The target is dodecin, a small flavin-binding protein from Bacteroidota. The site spans one of its helices and the neighbouring strands.

Target sequence: MSVLKVIELMGNSTESFEKAVENVISQASKTVNNIKSVYIQDMQVTVEDNLIVQYRVTTKVTFEISMQEAF

Starting minibinder: SLAEELREEKIGAYMVAIKFNIRQRFGESMSDEEFERLMEKIREALRRSGDPEELFDELVTASESEIIEEMKKILAQ

Backbone model:
């Protein structure tokens, strides 16, 4: 039996939105087990001197918590 | 234009999430070749969509049966 938990993670990359999402998945995988899905809630850029400096994504990461580990 | 470039990068980001999500839900029932064909069709659907964010939301929030029906439509093309 399992329960799903949702956490909000913000990813960043100087290269692209694609890389920012990849960074979220990579970092979440180090912290939680059994990631089931990633939802992209928002995408934005930061700008300095009319140049894009960072690509940012706000995500909701859903992962499974095993009740067997609680026993 | 910058807007068009950002649109393509946003579609790329949607594809990373979609690939991961579909692998988690259906990876054991789909060969790598079938998976890549499906991903190409989804990417083209996003590129042709007037609202790729709404299509992404539909793919993420849809029930399993709704996702399967959309996948059948895409693969039938």
């Amino acid at each position: 039996m399992s329960v799903l938990k949702v956490i909000e993670l913000m990813g960043n990359s100087t290269e692209s939105f694609e890389k920012a999402v990849e960074n979220v998945i990579s970092q979440a995988s180090k912290t939680v087990n059994n990631i089931k899905s990633v939802y992209i809630q928002d995408m934005q850029v930061t700008v300095e001197d009319n140049l894009i400096v960072q690509y940012r994504v706000t995500t909701k990461v859903t992962f499974e918590i095993s009740m067997q580990e609680a026993f | 234009s910058l807007a068009e470039e950002l649109r393509e990068e946003k579609i790329g980001a949607y594809m990373v999430a979609i690939k991961f999500n579909i692998r988690q839900r259906f990876g054991e029932s789909m060969s790598d070749e079938e998976f890549e064909r499906l991903m190409e069709k989804i990417r083209e659907a996003l590129r042709r969509s007037g609202d790729p964010e709404e299509l992404f939301d539909e793919l993420v929030t849809a029930s399993e049966s709704e996702i399967i029906e959309e996948m059948k439509k895409i693969l039938a093309q």

The target's helix contributes F17, E18, V21, E22 and I25, and its strands contribute K36 through M43, along with Y55. The binder meets them with its first and third helices. All structures here are computed, so every effect on binding is a prediction, not a measurement. Substitutions always refer to the binder, and each candidate is made from and compared with the current lead, initially the starting design.

## Candidate 1

Consider A13G/Q24E, both in the first helix, where A13 rests on target F17 and Q24 on target K36. Does it raise, lower or preserve predicted binding?

It raises it, and becomes the current lead. E24 forms a salt bridge with K36, G13 only grazes the target, and binder A17 gains contact with target V38. Charge pairing or a closer fit could explain the gain.

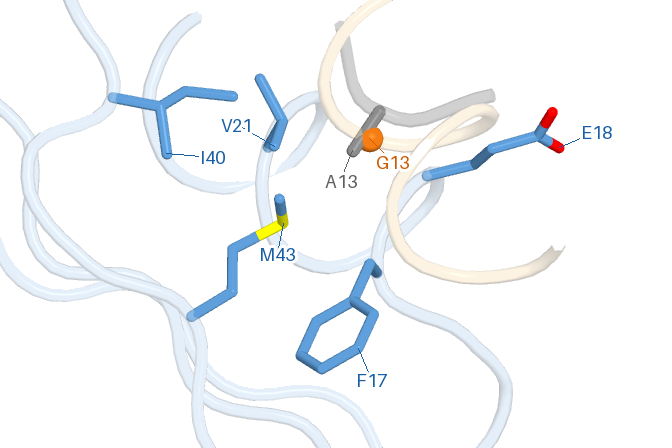
A13G beside target F17, E18, V21, I40 and M43, with the old side chain gray, the new one orange and the target's residues blue. Only one of the repeated predictions is pictured each time, with dashes for its possible hydrogen bonds; the text goes by what most predictions agree on, which may be fewer bonds.

## Candidate 2

Binder R43, in the second helix, brushes target E18, while F56, in the third, packs against target Y39 and I40. Which better describes R43H/F56S: a stronger or weaker predicted binder?

A far weaker one, with no reliable pose. Serine probably cannot cover the hydrophobic surface that phenylalanine does, though R43H may contribute.

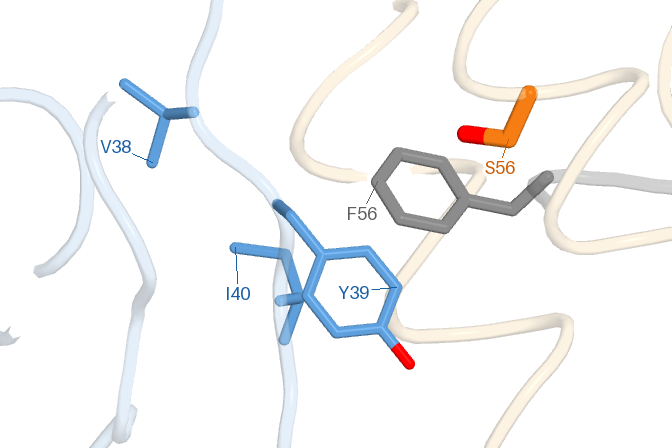
F56S beside target V38, Y39 and I40.

## Candidate 3

Binder K10 lies against target F17 and M43, and binder V16 against target E18, V21 and E22. Is K10Q/V16A expected to enhance or reduce affinity?

It is expected to reduce it sharply, and the model cannot place the binder confidently. Both side chains shorten, but no dependable contacts show which matters.

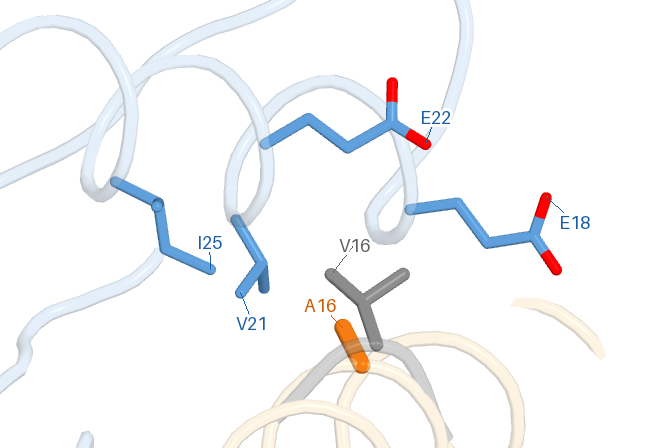
V16A laid onto the lead's pose, near target E18, V21, E22 and I25.

## Candidate 4

Binder V16 meets the target helix, N21 touches target S37 and hydrogen-bonds to the V38 backbone, and D57 hydrogen-bonds to target Y39. Is V16H/N21Q/D57W a weaker or stronger partner?

Much weaker, the model suggests, with no settled pose. Three larger side chains may crowd the interface and disrupt both hydrogen bonds.

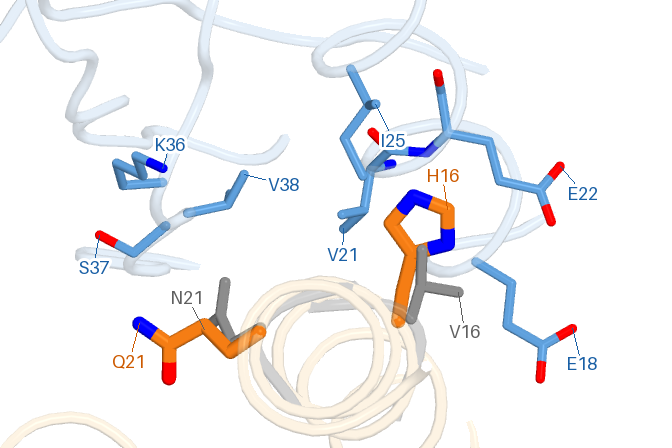
V16H and N21Q laid onto the lead's pose, near target E18, V21, E22, I25 and K36 to V38.

## Candidate 5

Consider E9Q/K10Q, where binder E9 touches target F17 and Y55, and K10 touches F17 and M43. Does predicted binding rise, fall or hold?

It holds, and the current lead stays. Q9 adds contact with target S16 and a hydrogen bond to the F17 backbone, while Q10 keeps lysine's partners. Position 10 apparently can do without a positive charge here.

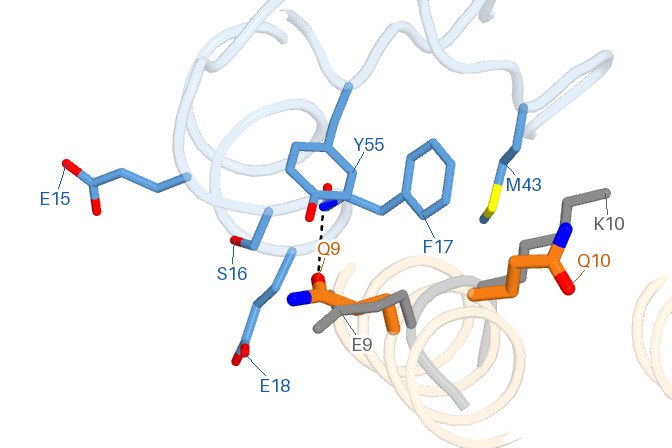
E9Q and K10Q beside target S16, F17, M43 and Y55.

## Candidate 6

Binder E9 sits on target F17 and Y55, V16 sits on E18, V21 and E22, and E53, in the third helix, has no lasting contact. Is E9Q/V16A/E53R better described as a stronger or weaker predicted binder?

Stronger, and all three substitutions carry forward. R53 hydrogen-bonds to target Y39 and the backbone of I40 and Q41, and Q9 again bonds to the F17 backbone. A16 keeps E18 and V21, while binder Y14 loses target I40 and binder A17 loses V38.

Arginine's long reach and multiple donors plausibly suit the strand, though its effect is not isolated. V16A and K10Q have now each been tolerated in other company, leaving their joint failure unexplained.

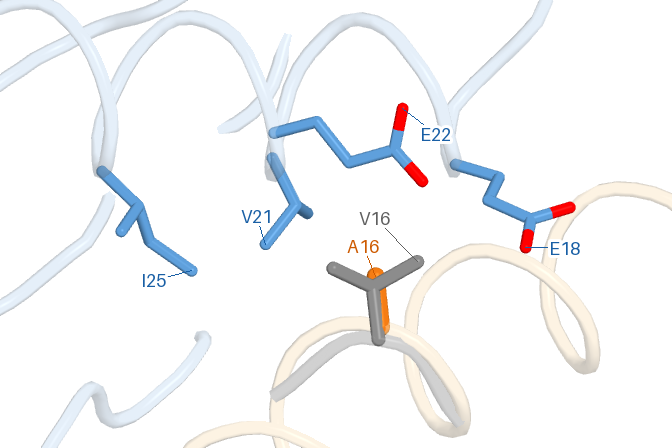
V16A beside target E18, V21, E22 and I25.

## Candidate 7

Binder L6 packs against target F17, and F56 against target Y39 and I40. Is L6G/F56L expected to be affinity-enhancing or affinity-reducing?

It is expected to be strongly reducing, with no trustworthy pose. Both hydrophobic contacts probably shrink, and glycine may also loosen the first helix.

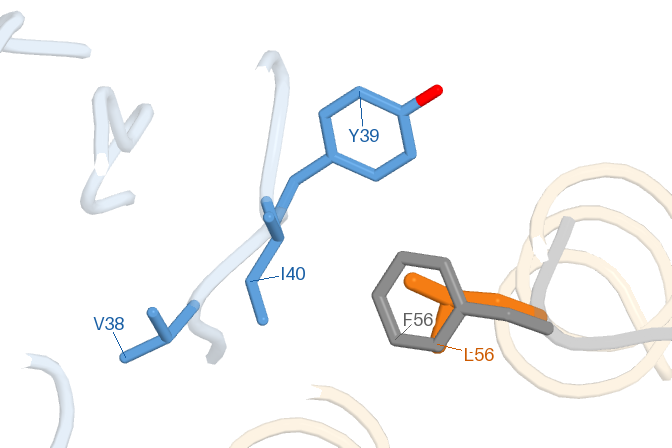
F56L laid onto the lead's pose, near target V38, Y39 and I40.

## Candidate 8

Binder L2 skims target I52, and K10 rests on target F17 and M43. Is L2F/K10Q a weaker or stronger partner?

Neither, by prediction, so the current lead stands. F2 settles against I52 and Q10 retains both contacts. Extra packing at this edge seems to add little.

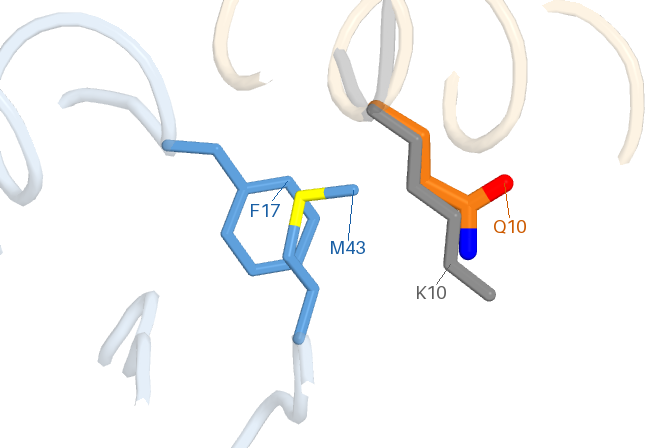
K10Q beside target F17 and M43.

## Candidate 9

Consider A16L/F20H/F56L. Binder A16 touches target E18 and V21, F20 touches I25, I35 and V38, and F56 touches Y39 and I40. Does it raise, lower or preserve predicted binding?

It lowers it greatly. L16 adds E22, L56 keeps both partners, and binder Y14 and A17 regain their lost contacts. However, H20 loses V38, and binder R53 loses its bonds to Y39 and I40. Polar histidine likely suits the hydrophobic patch poorly, and the third helix may shift.

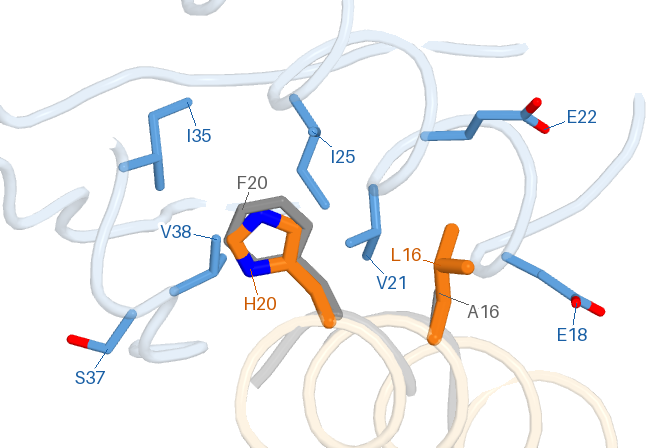
F20H and A16L beside target E18, V21, E22, I25, I35 and V38.

## Candidate 10

Binder Y14 lies on target M43, E24 pairs with target K36, and R53 bonds to the target strand. Would Y14Q/E24Q/R53E be a stronger or weaker predicted binder?

A weaker one. Q14 still touches M43, but Q24 trades the salt bridge for a hydrogen bond to the target I35 backbone, and E53 makes no stable contact. Undoing two earlier polar gains probably accounts for the decline.

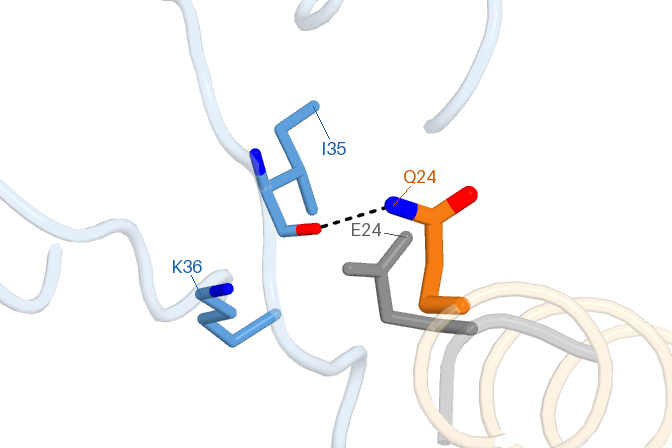
E24Q beside target I35 and K36.

## Candidate 11

Binder E5 has no regular target contact, N21 touches target S37 and bonds to the V38 backbone, and E24 pairs with K36. Is E5D/N21S/E24N expected to enhance or reduce affinity?

It is expected to reduce it. D5 stays clear, S21 preserves asparagine's contacts, and binder A17 regains V38. N24 bonds to the target I35 backbone instead of pairing with K36, again suggesting that a neutral amide replaces the charge poorly.

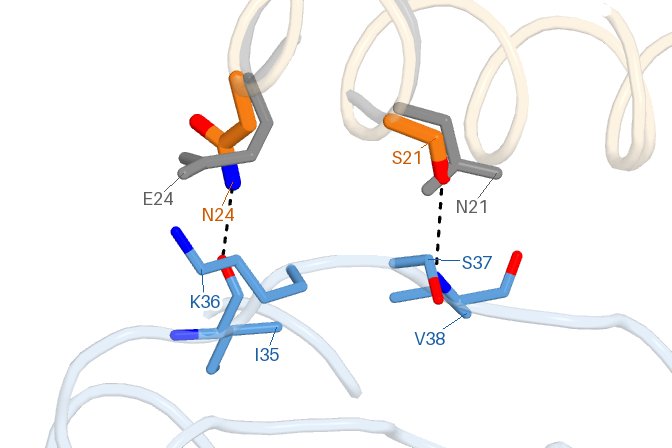
N21S and E24N beside target I35, K36, S37 and V38.

## Candidate 12

Binder A17 touches target I40, and F56 covers target Y39 and I40. Is A17S/F56K a weaker or stronger partner?

Far weaker in the model, which finds no convincing pose. A hydroxyl and a charge beside I40 would both be costly to bury.

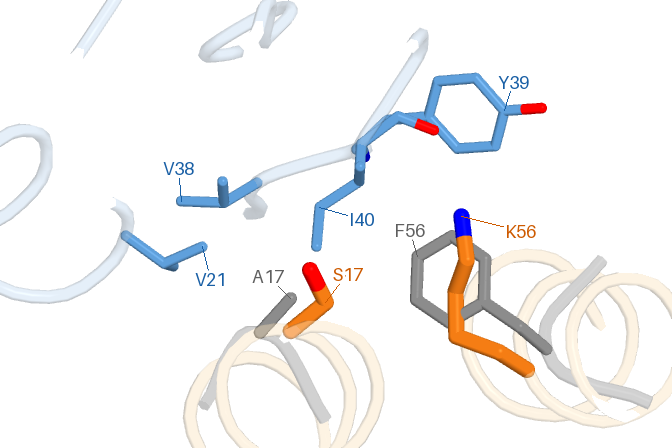
A17S and F56K laid onto the lead's pose, near target V21, V38, Y39 and I40.

## Candidate 13

Consider Q9M/F20W. Binder Q9 touches target S16, F17 and Y55 and bonds to the F17 backbone, while F20 sits among I25, I35 and V38. Does predicted binding rise, fall or hold?

It falls. M9 gains target I52 but loses S16 and the hydrogen bond. W20 exchanges V38 for K36 and S37, perhaps because its larger ring cannot sit where phenylalanine does.

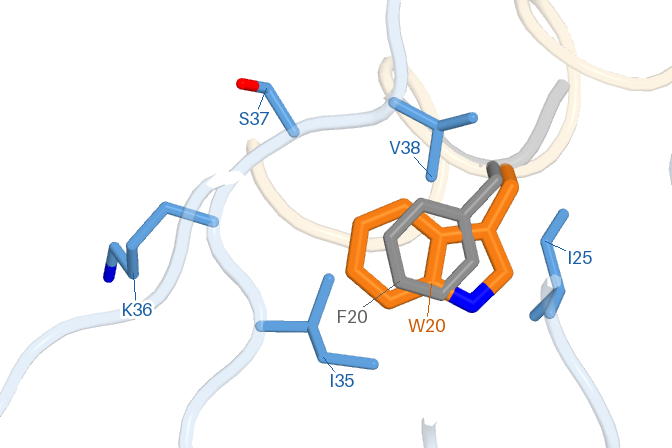
F20W beside target I25 and I35 to V38.

## Candidate 14

Binder L2 only grazes target I52, and S49, in a loop, has no consistent target contact. Which better describes L2M/S49A: a stronger or weaker predicted binder?

A stronger one, and it becomes the current lead. Neither new residue steadily touches the target, although binder T61 replaces V60 against target Y39. These contacts do not explain the gain.

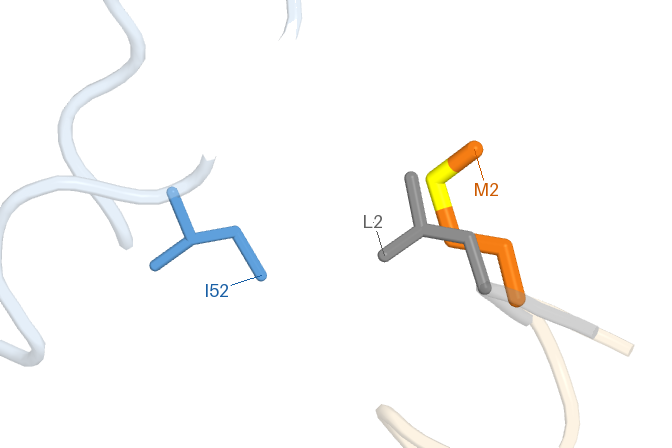
L2M near target I52.

## Candidate 15

Binder Q9 touches target S16, F17 and Y55, bonding to the F17 backbone, and K10 lies on F17 and M43. Is Q9L/K10E expected to enhance or reduce affinity?

It is expected to reduce it greatly. L9 retains only F17 and has no hydrogen bond, E10 keeps both contacts, and binder T61 leaves Y39. Since glutamine is tolerated at position 10, a negative charge on this already acidic target may compound the losses at 9.

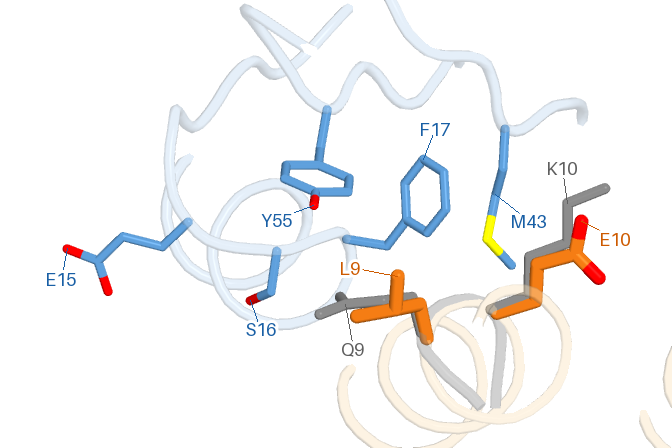
Q9L and K10E beside target S16, F17, M43 and Y55.

## Candidate 16

Binder L6 rests on target F17, and A17 on target I40. Is L6E/A17L a weaker or stronger partner?

Much weaker, the prediction says, and the pose is uncertain. Glutamate puts charge beside an aromatic ring, while leucine may overfill alanine's space.

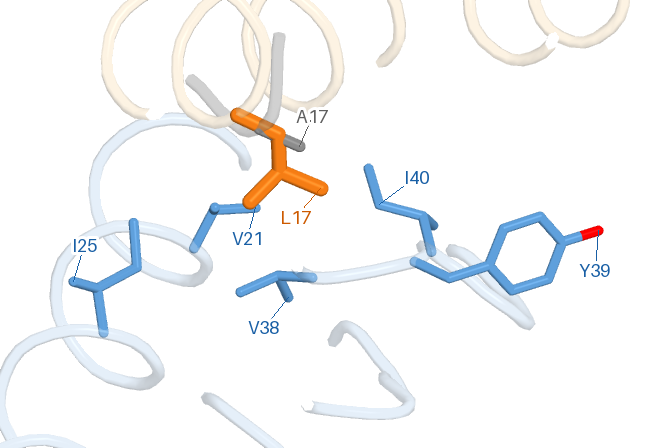
A17L near target V21, I25, V38, Y39 and I40.

## Candidate 17

Consider L6W/A16R/E24Q, where binder L6 meets target F17, A16 meets E18 and V21, and E24 pairs with K36. Does it raise, lower or preserve predicted binding?

It lowers it steeply, leaving no reliable pose. Two bulky residues may obstruct the approach to the target helix, and glutamine cannot form the salt bridge.

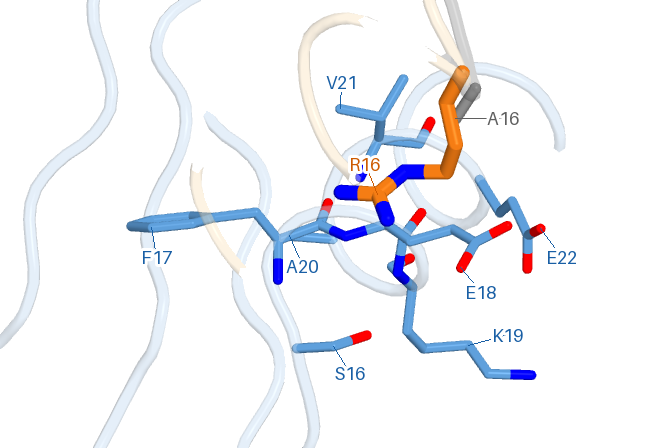
A16R laid onto the lead's pose, near target S16 to E22.

## Candidate 18

Binder E24 pairs with target K36, and F56 packs against target Y39 and I40. Is E24V/F56N a stronger or weaker predicted binder?

A far weaker one. V24 touches K36 without a salt bridge, and N56 scarcely reaches Y39. Binder Y14 regains I40 and V60 replaces T61 on Y39, apparently too little to offset the lost ring and charge.

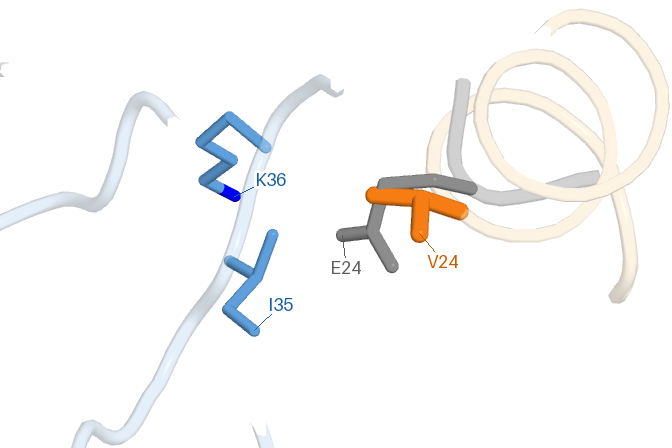
E24V beside target I35 and K36.

## What this target wants

The best design is candidate 14, carrying L2M/E9Q/A13G/V16A/Q24E/S49A/E53R. It is predicted to bind far better than the start, with a confidently modelled interface.

Final sequence: SMAEELREQKIGGYMAAIKFNIRERFGESMSDEEFERLMEKIREALRRAGDPRELFDELVTASESEIIEEMKKILAQ

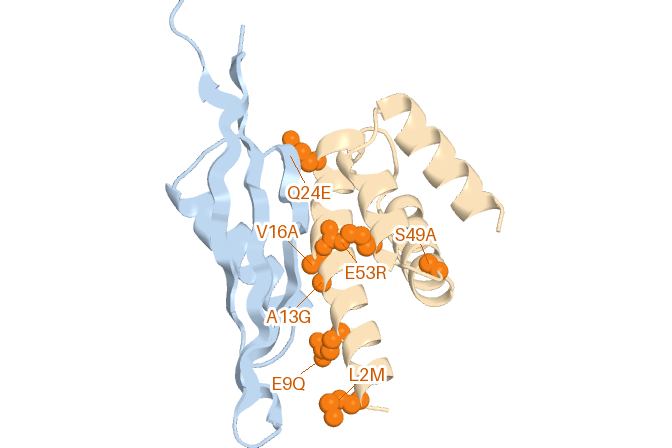
The final complex, with the target pale blue, the binder pale orange and side chains that differ from the start as orange spheres.

Every candidate combines substitutions, so preferences at single positions are inferences. The predictions favor a hydrophobic centre: binder L6 on target F17, F20 on I25, I35 and V38, and F56 on Y39 and I40. Every candidate replacing F56 fares far worse. Small residues appear to suit binder positions 13, 16 and 17.

Around that centre, they favor polar side chains with specific partners: binder Q9 for the target F17 backbone, N21 for the V38 backbone, E24 for K36, and R53 for Y39 and the adjoining backbone, with D57 also bonding to Y39. Binder position 10 can take lysine or, in most combinations tried, glutamine.

The predictions argue against bulk at binder positions 16 and 17, acidic residues at 6 and 10, nonpolar residues at 9, losing the negative charge at 24, and replacing either phenylalanine at 20 or 56.